Interviewer: The target is a YlbF family regulator, and the site is a patch on its helices. The binder is a nanobody, with residues numbered sequentially along each chain rather than by an antibody scheme.

Target: MSIEDYSTELIKTAKELKELAFEYKKARADYSQALNGLITLIHKASLAGDKASFDNKIPKLLETQFKDEAAMLIKQFHGSQALYKGLEEVLKAYQAHISGIQSVIKYNLSGEIAEATKHKYGGN

Starting nanobody: QVQLVESGGGVVQAGGSLRLSCAASGSFLHILKMAWYRQAPGNVRRLVAAISSASGSTNYEDSVRGRFTISRDNAENTVSLQMNSLKPEDTAIYYCNVKFLGYDGYGLEDSWGQGTQVTVSS

Co-folded model of the target and the binder:
Amino acid sequence: MSIEDYSTELIKTAKELKELAFEYKKARADYSQALNGLITLIHKASLAGDKASFDNKIPKLLETQFKDEAAMLIKQFHGSQALYKGLEEVLKAYQAHISGIQSVIKYNLSGEIAEATKHKYGGN
Amino acid sequence: QVQLVESGGGVVQAGGSLRLSCAASGSFLHILKMAWYRQAPGNVRRLVAAISSASGSTNYEDSVRGRFTISRDNAENTVSLQMNSLKPEDTAIYYCNVKFLGYDGYGLEDSWGQGTQVTVSS
Repeated sequence: MSIEDYSTELIKTAKELKELAFEYKKARADYSQALNGLITLIHKASLAGDKASFDNKIPKLLETQFKDEAAMLIKQFHGSQALYKGLEEVLKAYQAHISGIQSVIKYNLSGEIAEATKHKYGGN
Repeated sequence: QVQLVESGGGVVQAGGSLRLSCAASGSFLHILKMAWYRQAPGNVRRLVAAISSASGSTNYEDSVRGRFTISRDNAENTVSLQMNSLKPEDTAIYYCNVKFLGYDGYGLEDSWGQGTQVTVSS
């Protein structure tokens, strides 16, 4: 694989990384939106003073007059969390791949510079 | 594990229109990109149009820009390709492609449709 082939792969991988980063930001925003919605419903349902943790208060909302809205927000909350956590692992893999490609390019260029230097100075 | 169902292909006169549709189903965490590719006889499969899930950004092959429109129904996980002002050189097998993230977190995966024939006669 030539330096041009590695450079092409680097550009492709970087473009995909940019798209994945955008998806990650959106999933994080969807998670935050659902979290804020659930907190609002906890207060509307008078569960703020309940001893239970936030995670244990969430299913209690399904026993209130807010059950339909709560069900929708709970789905978004867990779905967006699973998505952004999955995307975190994929982003790490892409960053590692980019670093690997850059190292191969750097190694090949170092070899080309060393060979050119031998010719310039006559190899004495 | 994504299954793709393509429809809408057929035979049409030059200058006519067709609308391709592709519905994605199966087990996946998230679809990141949906696309249409085409392959004419004796040629490699080439991208025609793609649409990103979150941004809605579209990308078109130069030869179809302005004539073809890719769109996505986010609720139905369906991608469509409206093909207007069809030319004989648009004759090809059209394939639906989906890039998705599975539940097991192994990274991005591709799924492909079986293809639908589009034939544009003079």

How do they meet?

Designer: All structures and outcomes here come from computation, not experiment. The nanobody's three CDR loops cover nonpolar target residues such as L20, F22, L83 and L87, and make polar contacts with the target's acidic E19 and E23.

Interviewer: Binder K33, in CDR1, forms a salt bridge with target E19. What does K33N do?

Designer: It ranks worse than the starting design, and the mutant has no reliable pose. Asparagine is shorter and uncharged, so it probably cannot replace lysine's pairing with the glutamate.

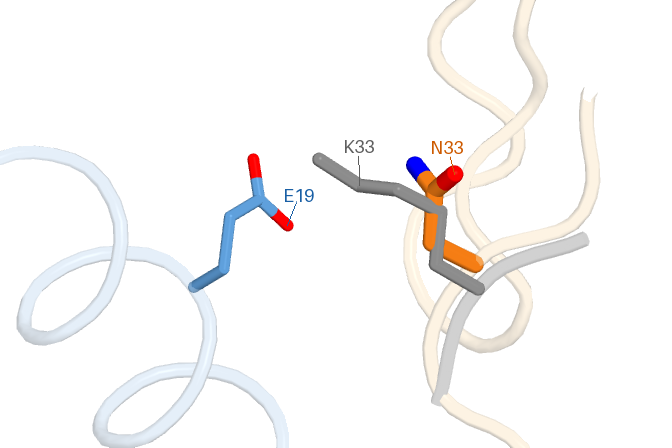
K33N beside target E19, with the old side chain in gray, the new one in orange and the target residue in blue. In every panel, a dashed line is a polar contact in that particular model; the text follows the consensus of the predictions, so the two can differ.

Interviewer: What about S55I, L101P and G107Y together? Binder S55 in CDR2 rests against target F22; in CDR3, L101 covers target G86 and L87, and G107 grazes target V90.

Designer: The calculation disfavors the combination and leaves its placement uncertain. Proline or the loss of a flexible glycine could distort CDR3, but no single mutation can be blamed.

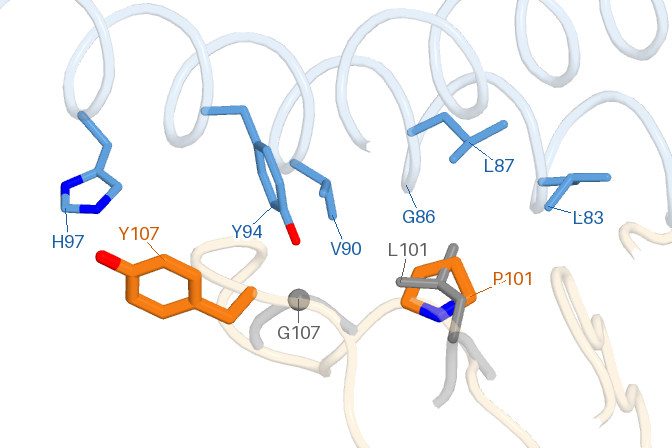
L101P and G107Y with target L83, G86, L87, V90, Y94 and H97.

Interviewer: And K33Y, putting an aromatic ring in place of the lysine that pairs with target E19?

Designer: That is predicted to be deleterious. No dependable model of the complex emerges, but tyrosine, like asparagine, removes the charge, apparently without offering anything in return.

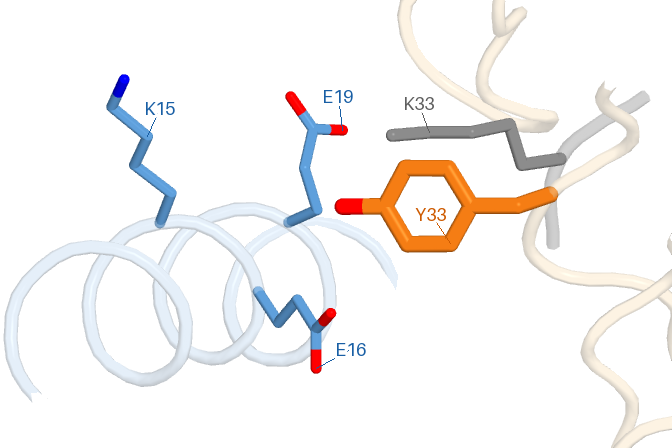
K33Y with target K15, E16 and E19.

Interviewer: L101R puts a charge where the binder's leucine lies against target G86 and L87. How does it fare?

Designer: The mutant is expected to be a weaker binder than the start. Its contacts are unresolved, though a long, charged side chain plausibly suits this nonpolar patch poorly.

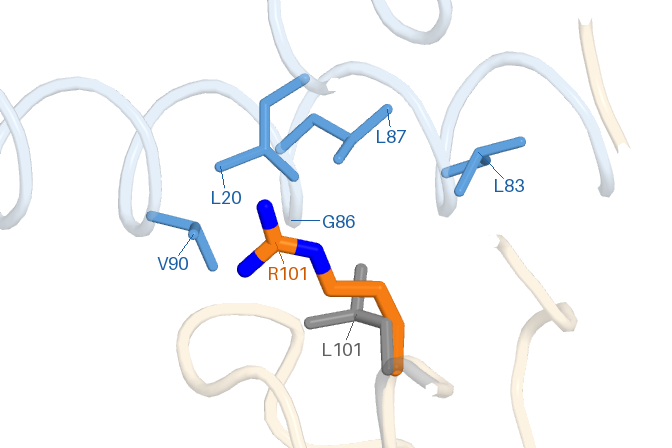
L101R, laid onto the earlier design's pose, with target L20, L83, G86, L87 and V90.

Interviewer: What if L101Y offers a ring to the same two target residues?

Designer: It also ranks worse, with no clear binding mode. Target G86 has no side chain and likely leaves a shallow hollow, which leucine may fit better than a broad ring with a polar tip.

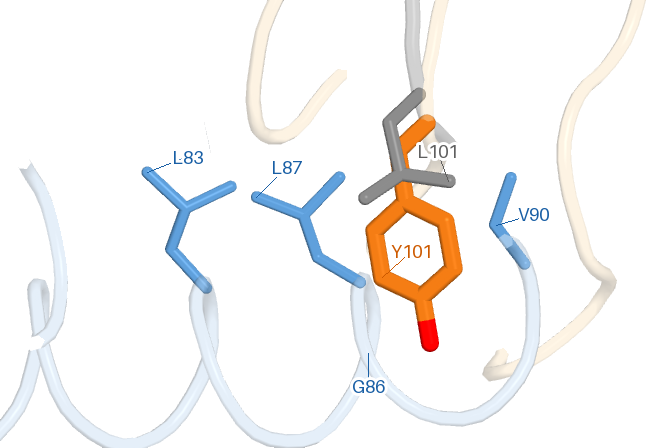
L101Y with target L83, G86, L87 and V90.

Interviewer: Take H30I, A54K and L101Q. Binder H30 in CDR1 hydrogen bonds to target E23 and touches L83. Binder A54 in CDR2 nestles against target F22, E23 and K26, with a backbone hydrogen bond to E23, while L101 covers target G86 and L87.

Designer: This set is computed to be unfavorable, and its pose is unreliable. A lost hydrogen bond, crowding around the alanine's position or a polar replacement for leucine could each contribute.

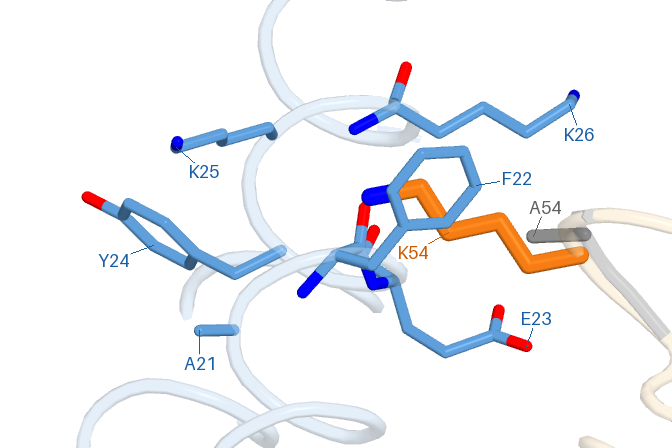
A54K, laid onto the earlier design's pose, with target residues A21 through K26.

Interviewer: What does S55I do alone, at the serine touching target F22?

Designer: It is predicted to be neutral, so the start remains the best design so far. The isoleucine contacts target E19 as well as F22, and binder L108 gains target Y94, without net benefit. This suggests that the earlier triple mutant containing S55I suffers from its CDR3 mutations.

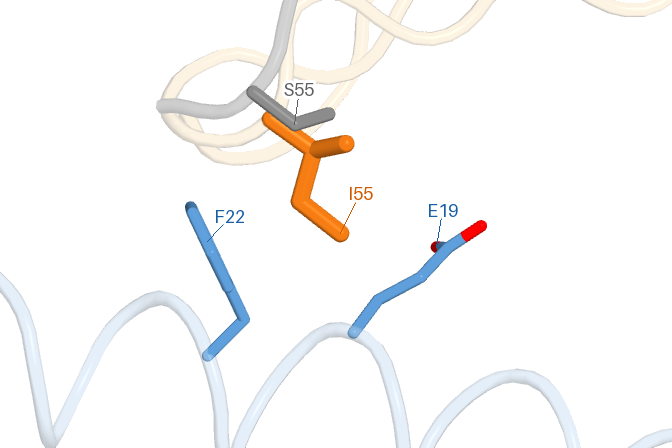
S55I with target E19 and F22.

Interviewer: Binder L108 in CDR3 leans on target L20. How about L108W?

Designer: It is disfavored by the calculation. There is no trustworthy pose to inspect, but tryptophan may be too bulky for the space leucine occupies.

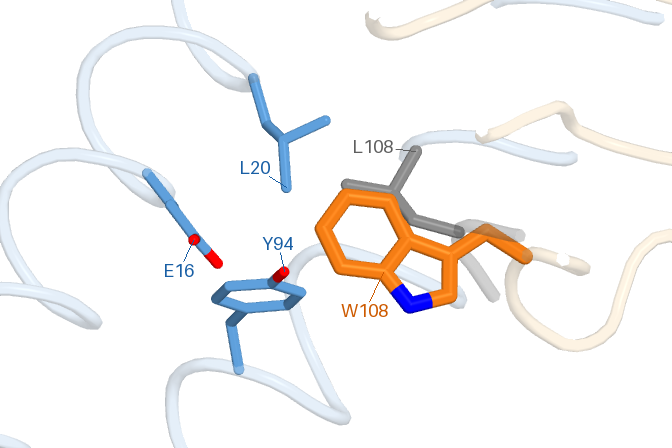
L108W with target E16, L20 and Y94.

Interviewer: Binder S52 in CDR2 only brushes target E19. What comes of S52K?

Designer: It ranks about the same and is not kept. The lysine still hardly reaches E19. Binder L101 and L108 gain target V90 and E16 respectively, while binder K33 loses its salt bridge and A54 its packing against target E23. These shifts may cancel out.

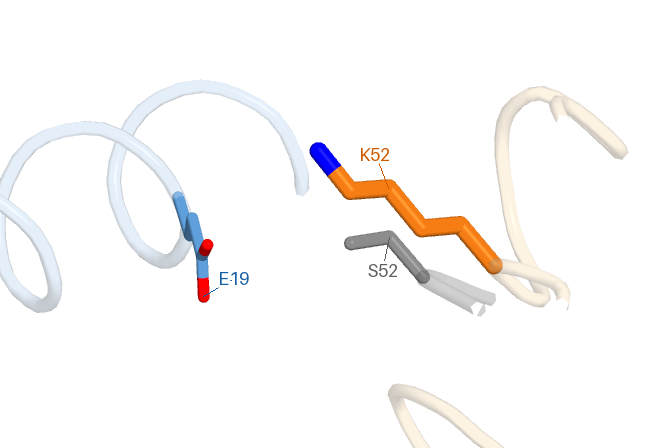
S52K with target E19.

Interviewer: And L29I, A54S and L108F together? Binder L29 in CDR1 touches target A82, A54 sits against target F22, E23 and K26, and L108 meets target L20.

Designer: The prediction is for a weaker binder. With the mutations combined and the complex poorly defined, the cause cannot be assigned from this mutant.

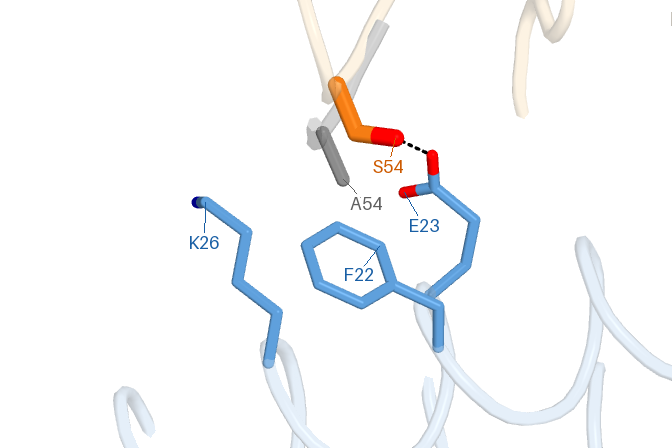
A54S with target F22, E23 and K26.

Interviewer: What about L108F by itself, at that contact with target L20?

Designer: It is computed to be unfavorable, again without a settled pose, so it could account for the previous result. Both aromatic replacements fare poorly, which suggests that leucine's size and branched shape matter here.

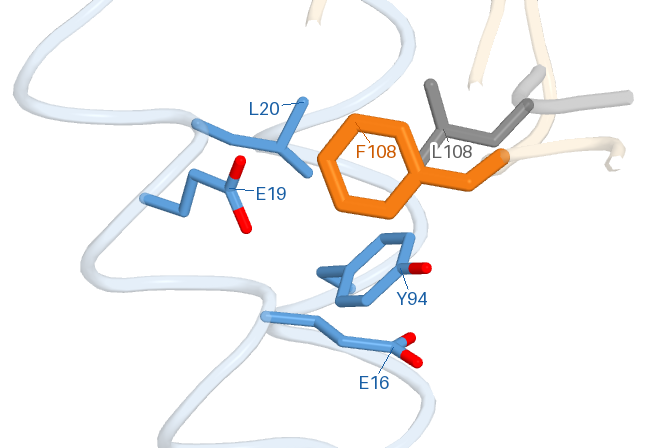
L108F with target E16, E19, L20 and Y94.

Interviewer: L101T shrinks the side chain over target G86 and L87. What is the effect?

Designer: It is predicted to be deleterious, and the nanobody cannot be placed with confidence. Threonine probably supplies too little nonpolar surface. Larger, charged and smaller replacements all trail leucine.

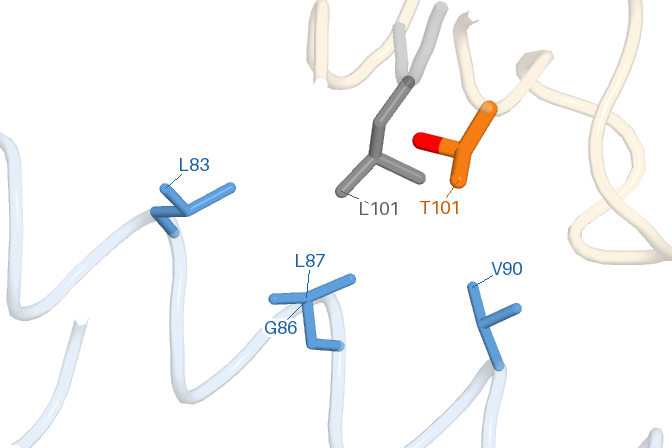
L101T with target L83, G86, L87 and V90.

Interviewer: Binder S53 in CDR2 makes only glancing contact with target E23. How does S53Y do?

Designer: It ranks worse than the start. No firm contacts are available to explain that, though a large ring might push the loop off the helix.

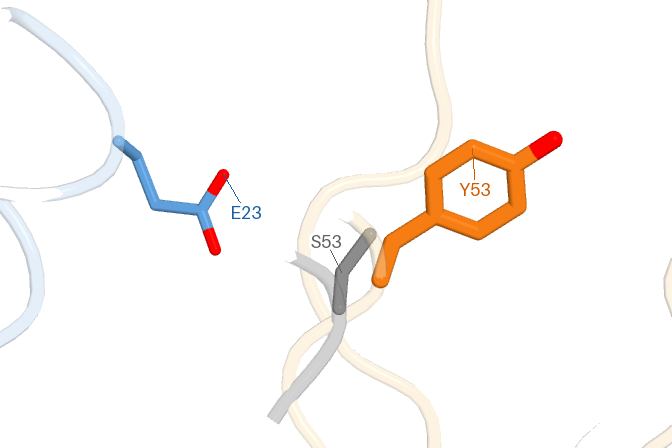
S53Y with target E23.

Interviewer: And S52W, at the neighboring serine that brushes target E19?

Designer: It ranks far better and becomes the best design so far. The tryptophan lies across target E16, E19 and L20. Binder S55 and S57 gain hydrogen bonds to E19, and binder L108 reaches target V90, although binder L32 loses target L20 and K33 loses its salt bridge. The broad, rigid ring likely fills space that neither serine nor flexible lysine packs well, while the serines give E19 alternative partners.

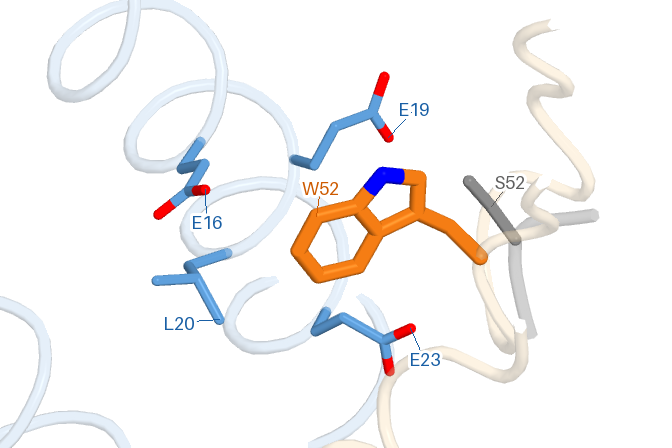
S52W with target E16, E19, L20 and E23.

Interviewer: With W52 in place, binder S55 hydrogen bonds to target E19 and touches F22. What does S55R do?

Designer: The calculation favors it over S52W alone, so it is carried forward. Arginine keeps the F22 contact and forms a salt bridge with E19, despite the nearby positive charge of target K18. Binder W52 gains target E23, while binder A54 loses F22. The charge pair plausibly supplies what isoleucine cannot, though S55I lacks W52, so the comparison is imperfect.

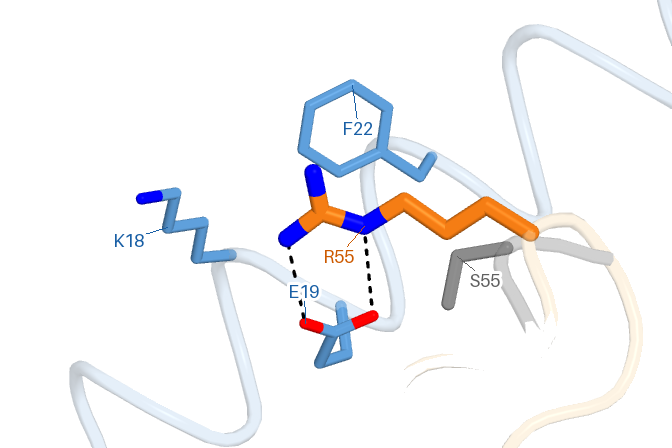
S55R with target K18, E19 and F22.

Interviewer: What about adding L29V, K99T and D104G? Binder L29 now touches target A82 and L83. In CDR3, K99 grazes target E16, and D104 has no consistent target contact.

Designer: Together they are predicted to be beneficial, and all are kept. Valine holds the same contacts, while T99 and G104 make no lasting ones. Binder L101 shifts from target L87 to L83. The contacts do not explain the gain, and no one mutation can take the credit.

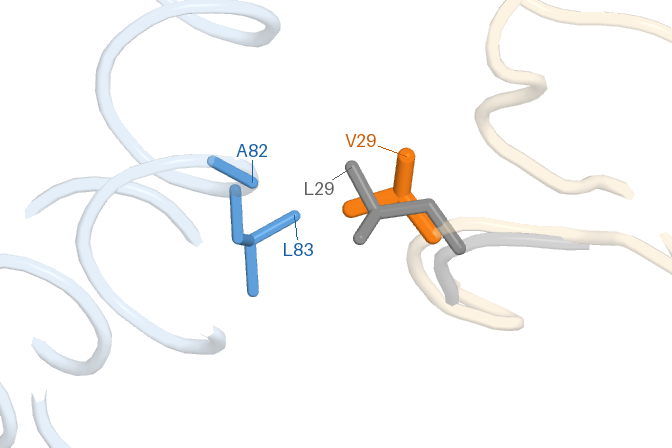
L29V with target A82 and L83.

Interviewer: Which design is best overall?

Designer: The one carrying L29V, S52W, S55R, K99T and D104G. It ranks far better than the start, and its interface is predicted with confidence.

Its sequence is: QVQLVESGGGVVQAGGSLRLSCAASGSFVHILKMAWYRQAPGNVRRLVAAIWSARGSTNYEDSVRGRFTISRDNAENTVSLQMNSLKPEDTAIYYCNVTFLGYGGYGLEDSWGQGTQVTVSS

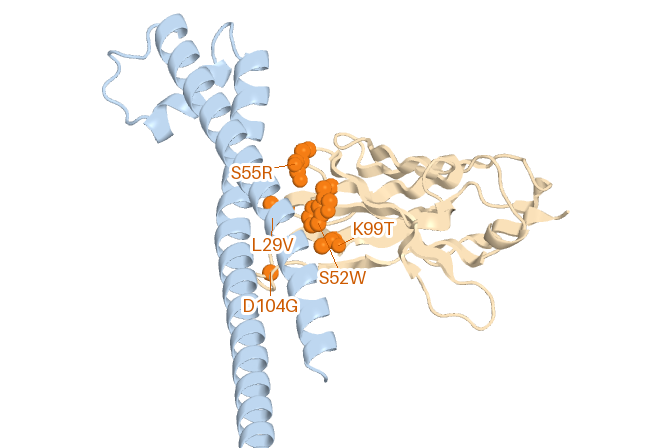
The whole final complex, with the target in pale blue, the binder in pale orange and the side chains that differ from the start as orange spheres.

Interviewer: What does this target want from a binder?

Designer: The predictions favor a CDR2 that combines packing with polar partners for the target's glutamates. Tryptophan at binder position 52 covers target E19, L20 and E23. Arginine at 55 pairs with E19 while resting on F22, and serine at 57 adds a hydrogen bond to E19. Small residues at 53 and 54 appear to allow the close approach needed for backbone hydrogen bonds to E23.

On the nonpolar surface, they favor leucine at binder 101, against target L83 and G86, and at binder 108, against target L20, V90 and Y94. In CDR1, V29, H30 and L32 together cover target A82, L83 and L87.

They argue against aromatic rings at binder 53, 101 and 108, charged or polar residues at 101, and, at least in the starting design, replacing K33 with asparagine or tyrosine. Added bulk helps only where its shape and chemistry seem to fit.